Researcher: The target is a DUF465 domain-containing protein from Alphaproteobacteria.

Target sequence: MDEKSEQQARLAELKDQHRSLDDAIADMKAAPGDSLLEIQRLKKEKLSLRDGITRLEAILFPDIIA

Starting antibody Fv: VH: QVQLQQSGAEVKKPGSSVKVSCKASGGSLYRLAYSWVRQAPGQGLEWMGGIDLIYGTTNYAQKFQGRVTITADESTSTAYMELSSLRSEDTAVYYCAQEKPMLYEMVYWGKGTLVTVSS VL: SYVLTQPPSASGTPGQRVAISCSGSNSNGGKLLIHWYQQLPGAAPKLLIYSNRRRASGVPDRFSGSNSGTSASLAISRLQSEDEADYYCAAANISRDTLVFGGGTKVTVL

Structure prediction before any mutation:
Amino acid sequence: MDEKSEQQARLAELKDQHRSLDDAIADMKAAPGDSLLEIQRLKKEKLSLRDGITRLEAILFPDIIA
Amino acid sequence: QVQLQQSGAEVKKPGSSVKVSCKASGGSLYRLAYSWVRQAPGQGLEWMGGIDLIYGTTNYAQKFQGRVTITADESTSTAYMELSSLRSEDTAVYYCAQEKPMLYEMVYWGKGTLVTVSS
Amino acid sequence: SYVLTQPPSASGTPGQRVAISCSGSNSNGGKLLIHWYQQLPGAAPKLLIYSNRRRASGVPDRFSGSNSGTSASLAISRLQSEDEADYYCAAANISRDTLVFGGGTKVTVL
Repeated sequence: MDEKSEQQARLAELKDQHRSLDDAIADMKAAPGDSLLEIQRLKKEKLSLRDGITRLEAILFPDIIA
Repeated sequence: QVQLQQSGAEVKKPGSSVKVSCKASGGSLYRLAYSWVRQAPGQGLEWMGGIDLIYGTTNYAQKFQGRVTITADESTSTAYMELSSLRSEDTAVYYCAQEKPMLYEMVYWGKGTLVTVSS
Repeated sequence: SYVLTQPPSASGTPGQRVAISCSGSNSNGGKLLIHWYQQLPGAAPKLLIYSNRRRASGVPDRFSGSNSGTSASLAISRLQSEDEADYYCAAANISRDTLVFGGGTKVTVL
């Protein structure tokens, strides 16, 4: 698998994980009981994934200004 | 579809070590995270630990801390679990599973590797 | 760490509803994110329900999950003979980065 194809696969994996974290946050908010620490950790992880996604998108889909 | 191919069955002596491999192929979800789960004959599932390739971290169940080492090789899409100081009660089927990191949603499972520990 | 308690067995006739409980002994302020796995005889486990209530891909809507905080439940409506399997709850402790399985429940279709 060439480098570009591998980076595209990794980007798709990060996006899928980001979506799964959204779902988990929603489900923890819907369940009874205190979940502040768990939600806080999930949100921190989601932010970290967003940073990775942004960096990878910049590599794969750069704005070209010649 | 992700497929997880595990190494073959092993027979080990007490006190030795075993290293089980789990190679991922297909799909777009492999290389994120792996867990190892074992099942002794007639018993339930027991989580041993996992590795998260997004963040390069490993986590182990306290019962196995110090005896288990979980690693992965991204270039071959292969995860490994090594269990040392084997005892007869370590006789079990050892499964690898590919999970969504941090969430432990074990979406894809290998078929298991029987490890028998006997003198 | 958590201990997850499931009944060792449950049974029903085809068409009936079977519910399996999963309760933690120390859910003392942290929430459980509960997954359910089905293990058919001789097979590897298969993800059935994730994130308390969400069905995994390909899982029929007769399987449902709920989580009341300290106790979770898997329900199988319109029970079918192919549902005869072992069912495991698993609790993900997000704040401690650990997972624990329940002891499993053997479901028998009479």

Every structure and outcome here reflects a computed prediction, not a laboratory measurement.

Numbering sequentially along each chain, what comes of heavy Leu29→Asn, heavy Lys100→Leu and light Ser95→Asn?

Modeller: They are predicted to bind much worse than the starting design, our incumbent. No reliable pose emerges. Heavy Lys100 in CDR-H3 salt-bridges target Asp16 and hydrogen-bonds target Ser20, which leucine's side chain cannot do. That makes it a suspect, though the other mutations may contribute.

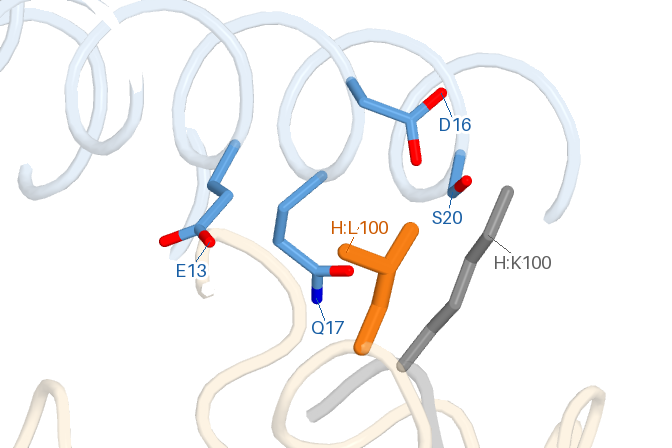
Heavy Lys100→Leu is overlaid near target Asp16 and Ser20, with the old side chain gray, the new one orange and target residues blue. Each close-up shows one of several predicted models, with close polar atoms joined by dashes; a bond that most other predictions lack is treated as absent in the text.

Researcher: What about heavy Leu103→Gln with light Ser51→Tyr?

Modeller: The pair is predicted to be very damaging, and its placement is uncertain. Heavy Leu103 rests against target Ser20 and Leu21, while light Ser51 hydrogen-bonds target Asp27. Glutamine may be too polar for the first site, or tyrosine too bulky for the second.

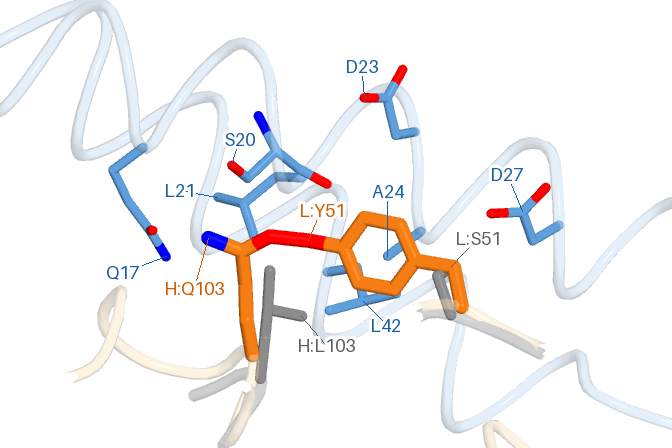
Heavy Leu103→Gln and light Ser51→Tyr are overlaid near target Ser20, Leu21 and Asp27.

Researcher: And heavy Leu32→Arg with light Arg53→Lys?

Modeller: Predicted binding is worse, without a dependable pose. Heavy Leu32 has no stable contact to lose, whereas light Arg53 salt-bridges target Asp27. Lysine keeps the charge but may miss arginine's reach and geometry.

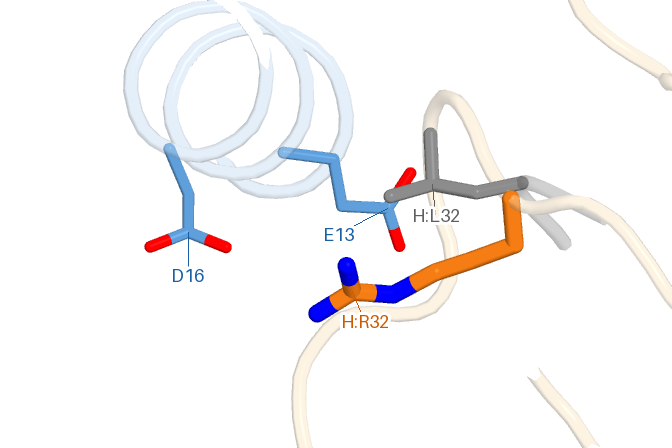
Heavy Leu32→Arg is overlaid near target Glu13 and Asp16.

Researcher: How do heavy Ser28→Lys, heavy Lys100→Tyr and light Lys31→Glu fare?

Modeller: They are predicted to bind far worse, with no trustworthy arrangement. Tyrosine removes the charge facing target Asp16. Light Lys31 hydrogen-bonds target Ser35 and the backbone of target Met28, Ala31 and Gly33. Glutamate lacks lysine's donor group, so either replacement could hurt.

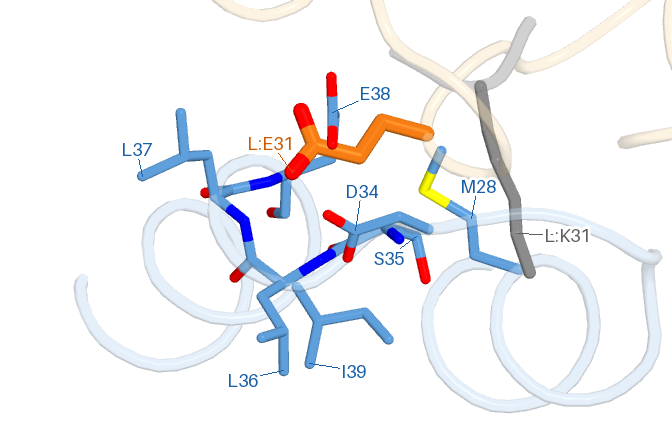
Light Lys31→Glu is overlaid near target Met28, Asp34 and Ser35.

Researcher: Next come heavy Tyr30→Ile, heavy Tyr55→Lys and light Ser95→Asn.

Modeller: This combination is predicted to bind better and becomes the incumbent. At heavy 55 in CDR-H2, a salt bridge to target Glu45 replaces tyrosine's hydrogen bond and packing, despite the like charge of nearby target Arg41. Light Asn95 keeps serine's contacts with target Glu38 and adds a backbone hydrogen bond with target Arg41. Heavy 30 only grazes target Glu13, before and after. The new polar contacts may outweigh packing lost elsewhere on target Leu42 and Asp34.

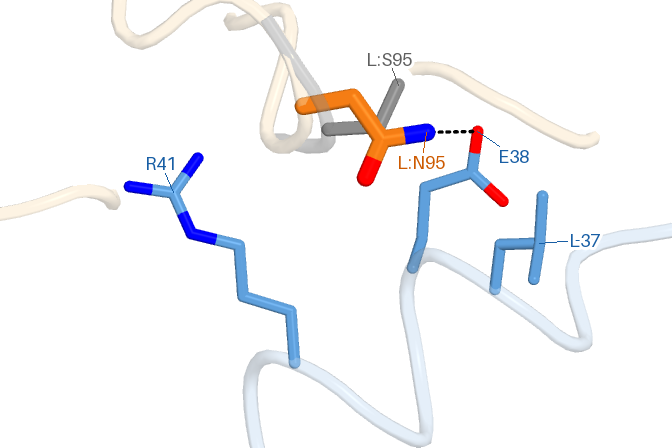
Light Ser95→Asn is shown with target Leu37, Glu38 and Arg41.

Researcher: From there, what of heavy Leu29→Arg, Leu32→Phe and Leu103→Gly?

Modeller: The set is predicted to be severely damaging and has no convincing pose. Heavy Leu32 now lies against target Glu13 and Gln17, where a ring might crowd. Glycine also strips away the heavy side chain covering target Ser20, Leu21 and Ala24.

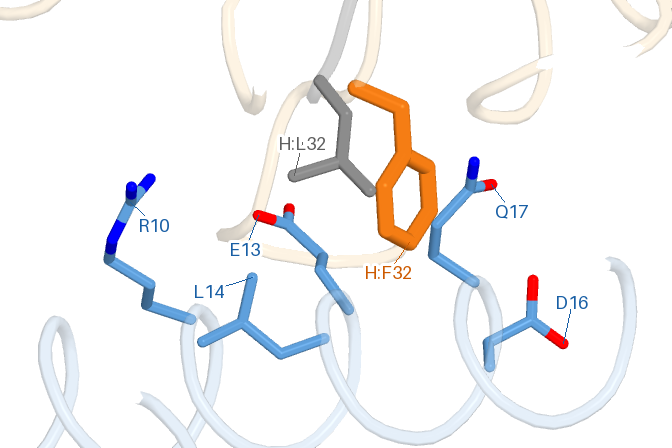
Heavy Leu32→Phe is overlaid near target Glu13 and Gln17.

Researcher: What does heavy Ser28→Thr with light Asn52→His do?

Modeller: It is predicted to be advantageous, so both mutations join the incumbent. Heavy Thr28 reaches target Met1, where serine had no steady contact. Light His52 sets its ring against target Asp27, which asparagine only brushed, and heavy Ile30 gains packing on target Arg10. These additions may compensate for losing light Asp97's salt bridge to target Arg41 and some packing on target Ala24 and Met28.

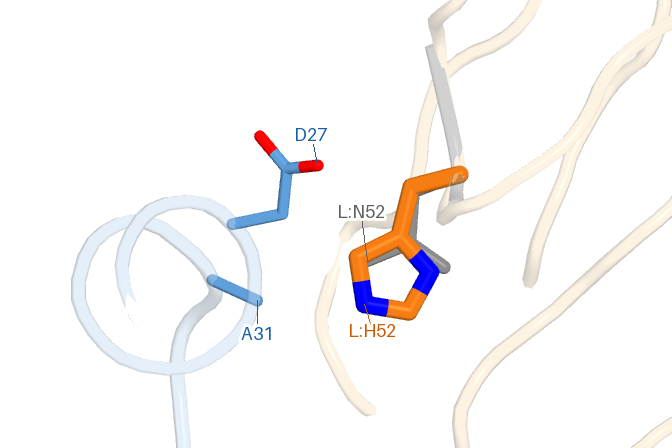
Light Asn52→His is shown with target Asp27 and Ala31.

Researcher: How about heavy Lys100→His and Pro101→Leu?

Modeller: Expected binding is much worse, and the pose is unresolved. Histidine is shorter than lysine and mostly neutral, an unlikely partner for target Asp16. Heavy Pro101 contacts target Gln17 through packing and a backbone hydrogen bond, and replacing it could loosen CDR-H3.

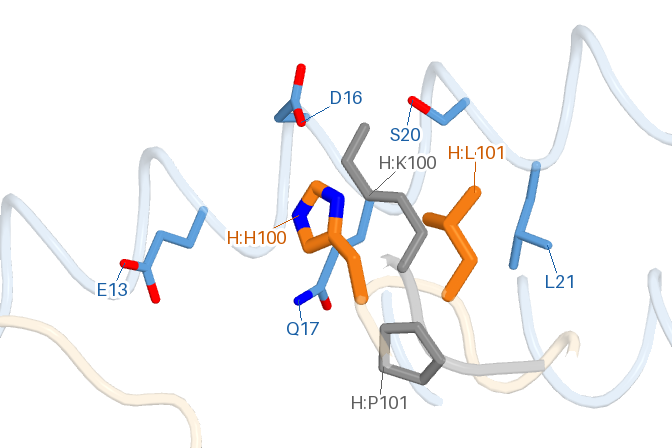
Heavy Lys100→His and Pro101→Leu are shown with target Asp16, Gln17 and Ser20.

Researcher: And heavy Met102→Val with light Leu32→Phe?

Modeller: That design is predicted to bind better and takes over as incumbent. Valine keeps methionine's packing on target Glu45 but not on target Arg41, and light Asn95 loses its backbone bond to that arginine. Light 32 merely skims target Met28 either way. The contacts do not explain the gain.

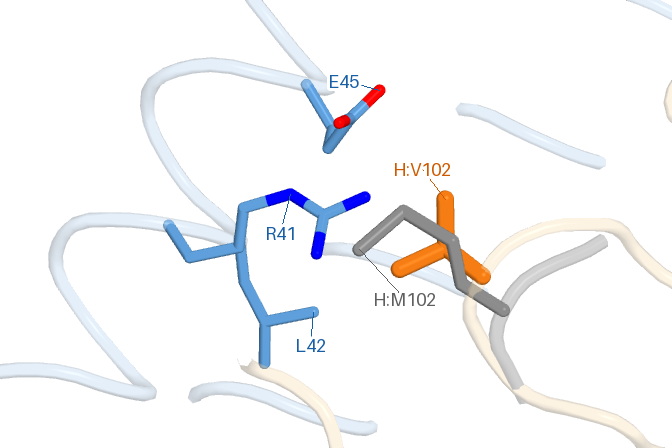
Heavy Met102→Val is shown with target Arg41, Leu42 and Glu45.

Researcher: What happens with light Gly30→Asn and Phe32→Val?

Modeller: They are predicted to be tolerated, with about the same result, so the incumbent stays. Where glycine hardly touched the target loop, light Asn30 meets target Gly33 and forms a backbone hydrogen bond with target Ser35. Valine, like phenylalanine, just grazes target Met28. Heavy Arg31 gains a salt bridge to target Glu13, but light His52 leaves target Asp27, so gains and losses may cancel.

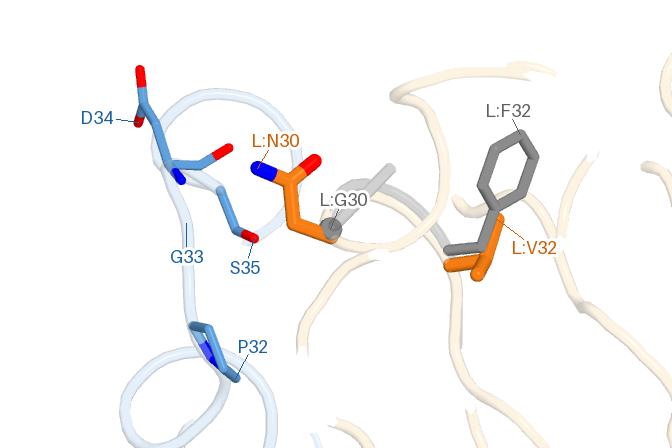
Light Gly30→Asn and Phe32→Val are shown with target Pro32, Gly33 and Ser35.

Researcher: Consider heavy Ile30→Tyr, heavy Lys100→Arg and light Asn95→Ser.

Modeller: These are predicted to bind far worse. Arginine preserves the bonds to target Asp16 and Ser20 and adds packing. However, heavy Tyr30 trades isoleucine's backbone hydrogen bond with target Glu13 for packing on target Arg10 and Glu13, and light Ser95 drops the hydrogen bond to target Glu38. Those losses may matter, but no mutation is isolated.

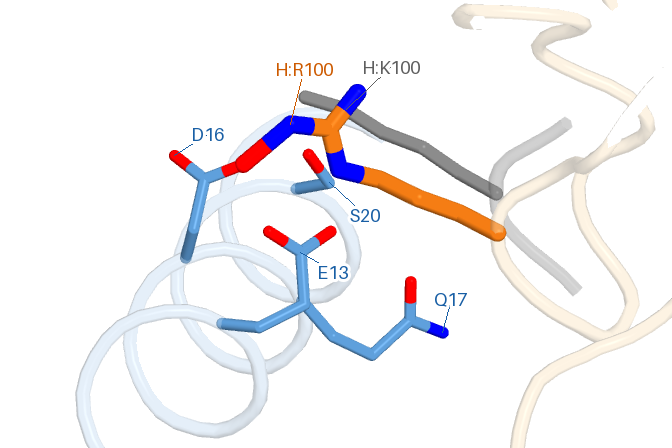
Heavy Lys100→Arg is shown with target Asp16, Gln17 and Ser20.

Researcher: What of heavy Lys100→Leu with light Asp97→Glu?

Modeller: The prediction is for much weaker binding, with no credible pose. Light Asp97 scarcely reaches target Arg41 now, and glutamate keeps its charge. Losing heavy Lys100's bonds to target Asp16 and Ser20 seems the likelier cause.

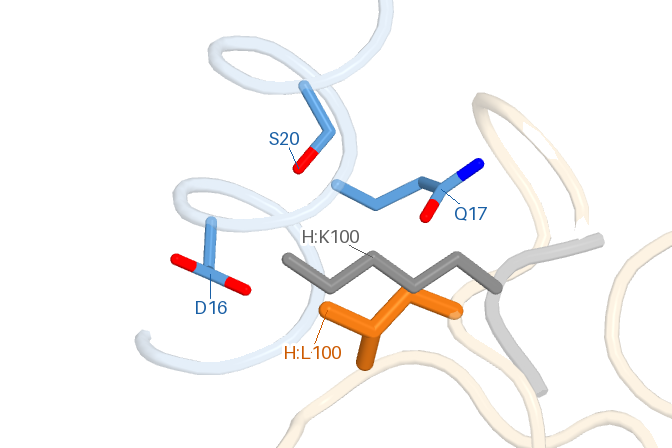
Heavy Lys100→Leu is overlaid near target Asp16, Gln17 and Ser20.

Researcher: And heavy Ile30→Gly with heavy Lys100→His?

Modeller: This pair is predicted to be highly damaging and cannot be placed reliably. Histidine again removes a dependable charge beside target Asp16. Glycine's flexibility might also unsettle the CDR-H1 backbone that hydrogen-bonds target Glu13.

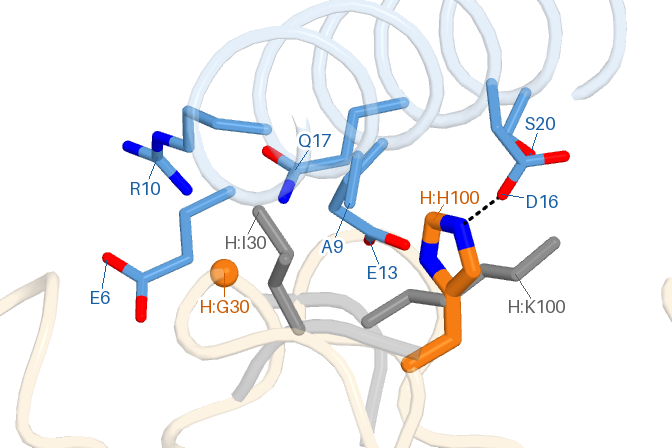
Heavy Ile30→Gly and Lys100→His are shown with target Glu13, Asp16 and Ser20.

Researcher: How do heavy Leu29→Phe, heavy Lys100→Arg and light Ala56→Pro compare?

Modeller: They are predicted to bind worse than the incumbent. Heavy Phe29 loses leucine's packing on target Glu13, while light 56 makes no lasting contact either way. Arginine again keeps the bonds to target Asp16 and Ser20, so the cost may lie in the lost packing or in subtler changes of loop shape.

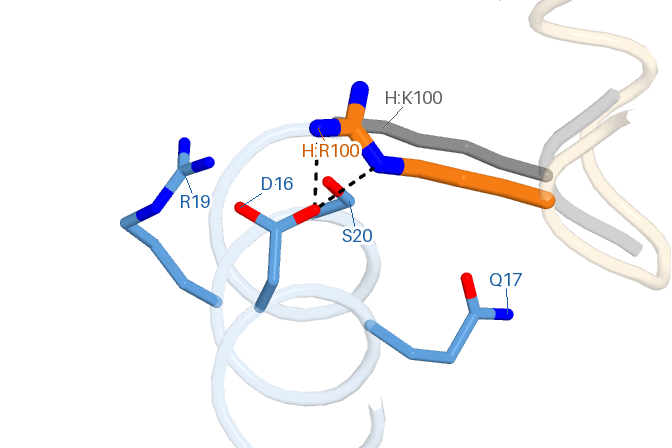
Heavy Lys100→Arg is shown with target Asp16, Gln17, Arg19 and Ser20.

Researcher: Then heavy Val107→Asp, light His52→Asn and light Asn95→Ser?

Modeller: Predicted binding falls sharply. Light Asn52 swaps packing for a hydrogen bond to target Asp27, and light Ser95 retains the contacts with target Glu38. Yet the pose shifts. Heavy Lys55, Lys100 and Pro101 lose their bonds to target Glu45, Ser20 and Gln17, respectively, and light Arg54 reaches target Asp16 but nears target Arg19. Heavy 107 has no steady target contact, so a charge there might act indirectly by disturbing CDR-H3.

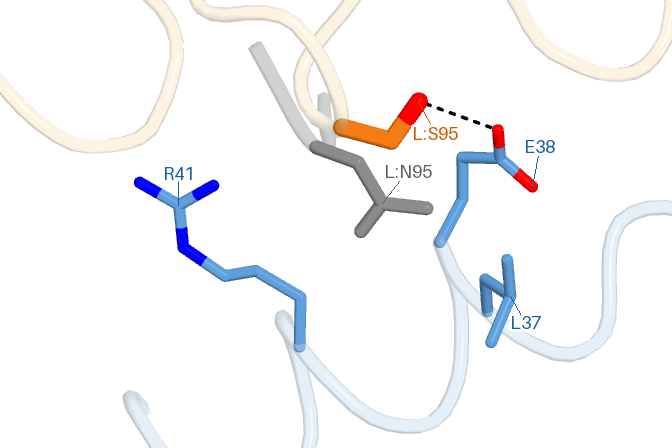
Light Asn95→Ser is shown with target Leu37, Glu38 and Arg41.

Researcher: What about light Leu33→Arg and Arg54→Ser?

Modeller: They are predicted to bind much worse, leaving the pose in doubt. Light Arg54 in CDR-L2 salt-bridges both target Asp23 and Asp27, which short, neutral serine cannot do. The new arginine at light 33 may also be ill suited to the nonpolar target Ala24 and Met28 that leucine brushes.

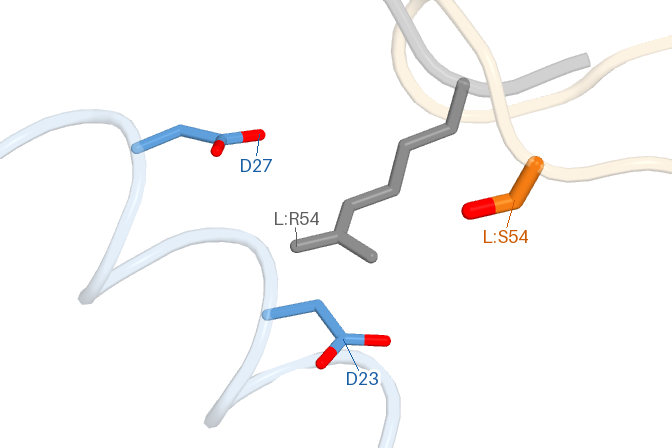
Light Arg54→Ser is overlaid near target Asp23 and Asp27.

Researcher: And heavy Tyr34→Phe, Lys100→Arg and Leu103→Ile?

Modeller: A large loss of binding is predicted. Heavy Arg100 keeps the salt bridge to target Asp16 but not the hydrogen bond to target Ser20. Heavy Ile103, branching closer to the backbone, loses target Leu21, and heavy Pro101 lets go of target Gln17. Heavy 34 has no stable contact in either form. CDR-H3 seems to fit less well, despite light Tyr50's new contacts with target Asp23.

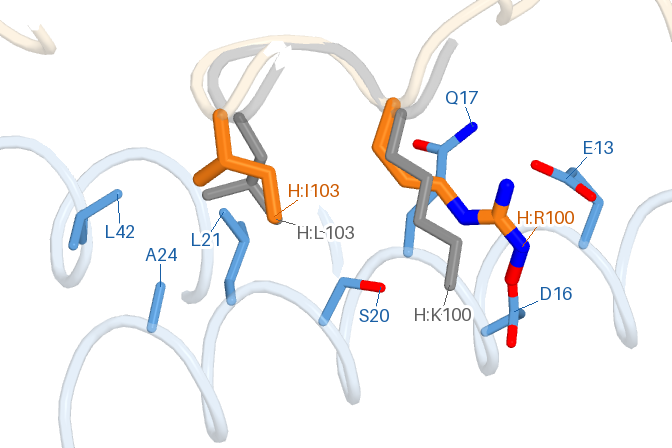
Heavy Lys100→Arg and Leu103→Ile are shown with target Asp16, Gln17, Ser20 and Leu21.

Researcher: What do heavy Ile30→Asn and Leu103→Phe give?

Modeller: They are predicted to be strongly damaging, with no settled pose. Phenylalanine stays hydrophobic but may be the wrong shape for target Ser20 and Leu21. Asparagine could also alter the heavy backbone's approach to target Glu13.

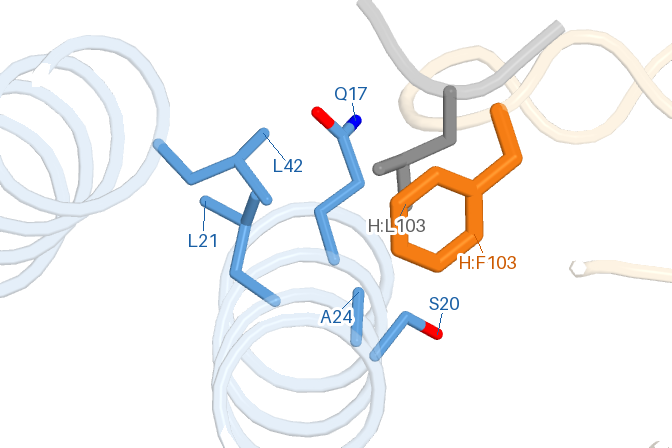
Heavy Leu103→Phe is overlaid near target Ser20, Leu21 and Ala24.

Researcher: Which design is best overall, and what does this target want?

Modeller: The incumbent from round nine, carrying heavy Ser28→Thr, Tyr30→Ile, Tyr55→Lys and Met102→Val, plus light Leu32→Phe, Asn52→His and Ser95→Asn. It is predicted to bind far better than the start, with moderate confidence in its interface.

Final design: VH: QVQLQQSGAEVKKPGSSVKVSCKASGGTLIRLAYSWVRQAPGQGLEWMGGIDLIKGTTNYAQKFQGRVTITADESTSTAYMELSSLRSEDTAVYYCAQEKPVLYEMVYWGKGTLVTVSS VL: SYVLTQPPSASGTPGQRVAISCSGSNSNGGKFLIHWYQQLPGAAPKLLIYSHRRRASGVPDRFSGSNSGTSASLAISRLQSEDEADYYCAAANINRDTLVFGGGTKVTVL

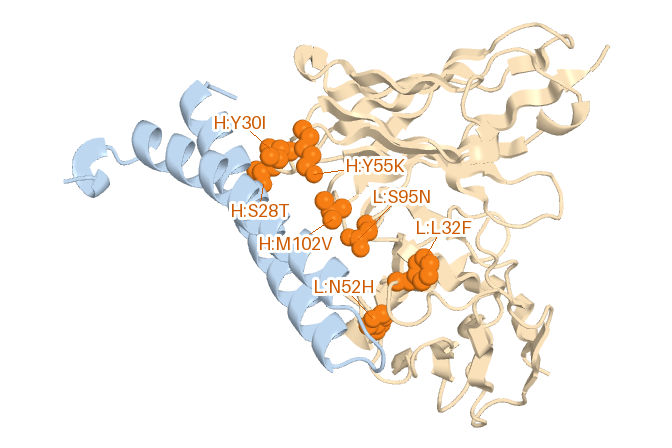
The final complex shows the target in pale blue, the binder in pale orange and side chains that differ from the start as orange spheres.

The predictions favor positive charges facing the target's acidic helical surface: heavy Lys100 at target Asp16, heavy Lys55 at target Glu45, and light Arg54 across target Asp23 and Asp27. Between them, they favor modestly sized nonpolar residues, with heavy Pro101 on target Gln17, heavy Val102 on target Glu45 and heavy Leu103 on target Ser20 and Leu21.

Around that core, heavy Leu29 and Ile30 meet target Glu13, small polar light Ser51 and the ring of light His52 meet target Asp27, light Ile94 covers target Glu38, Arg41 and Leu42, and light Asn95 hydrogen-bonds target Glu38.

The predictions argue against removing those charges or replacing heavy Lys100 or Leu103, even with similar arginine or isoleucine. Because mutations always come in groups, these preferences remain inferences about individual positions.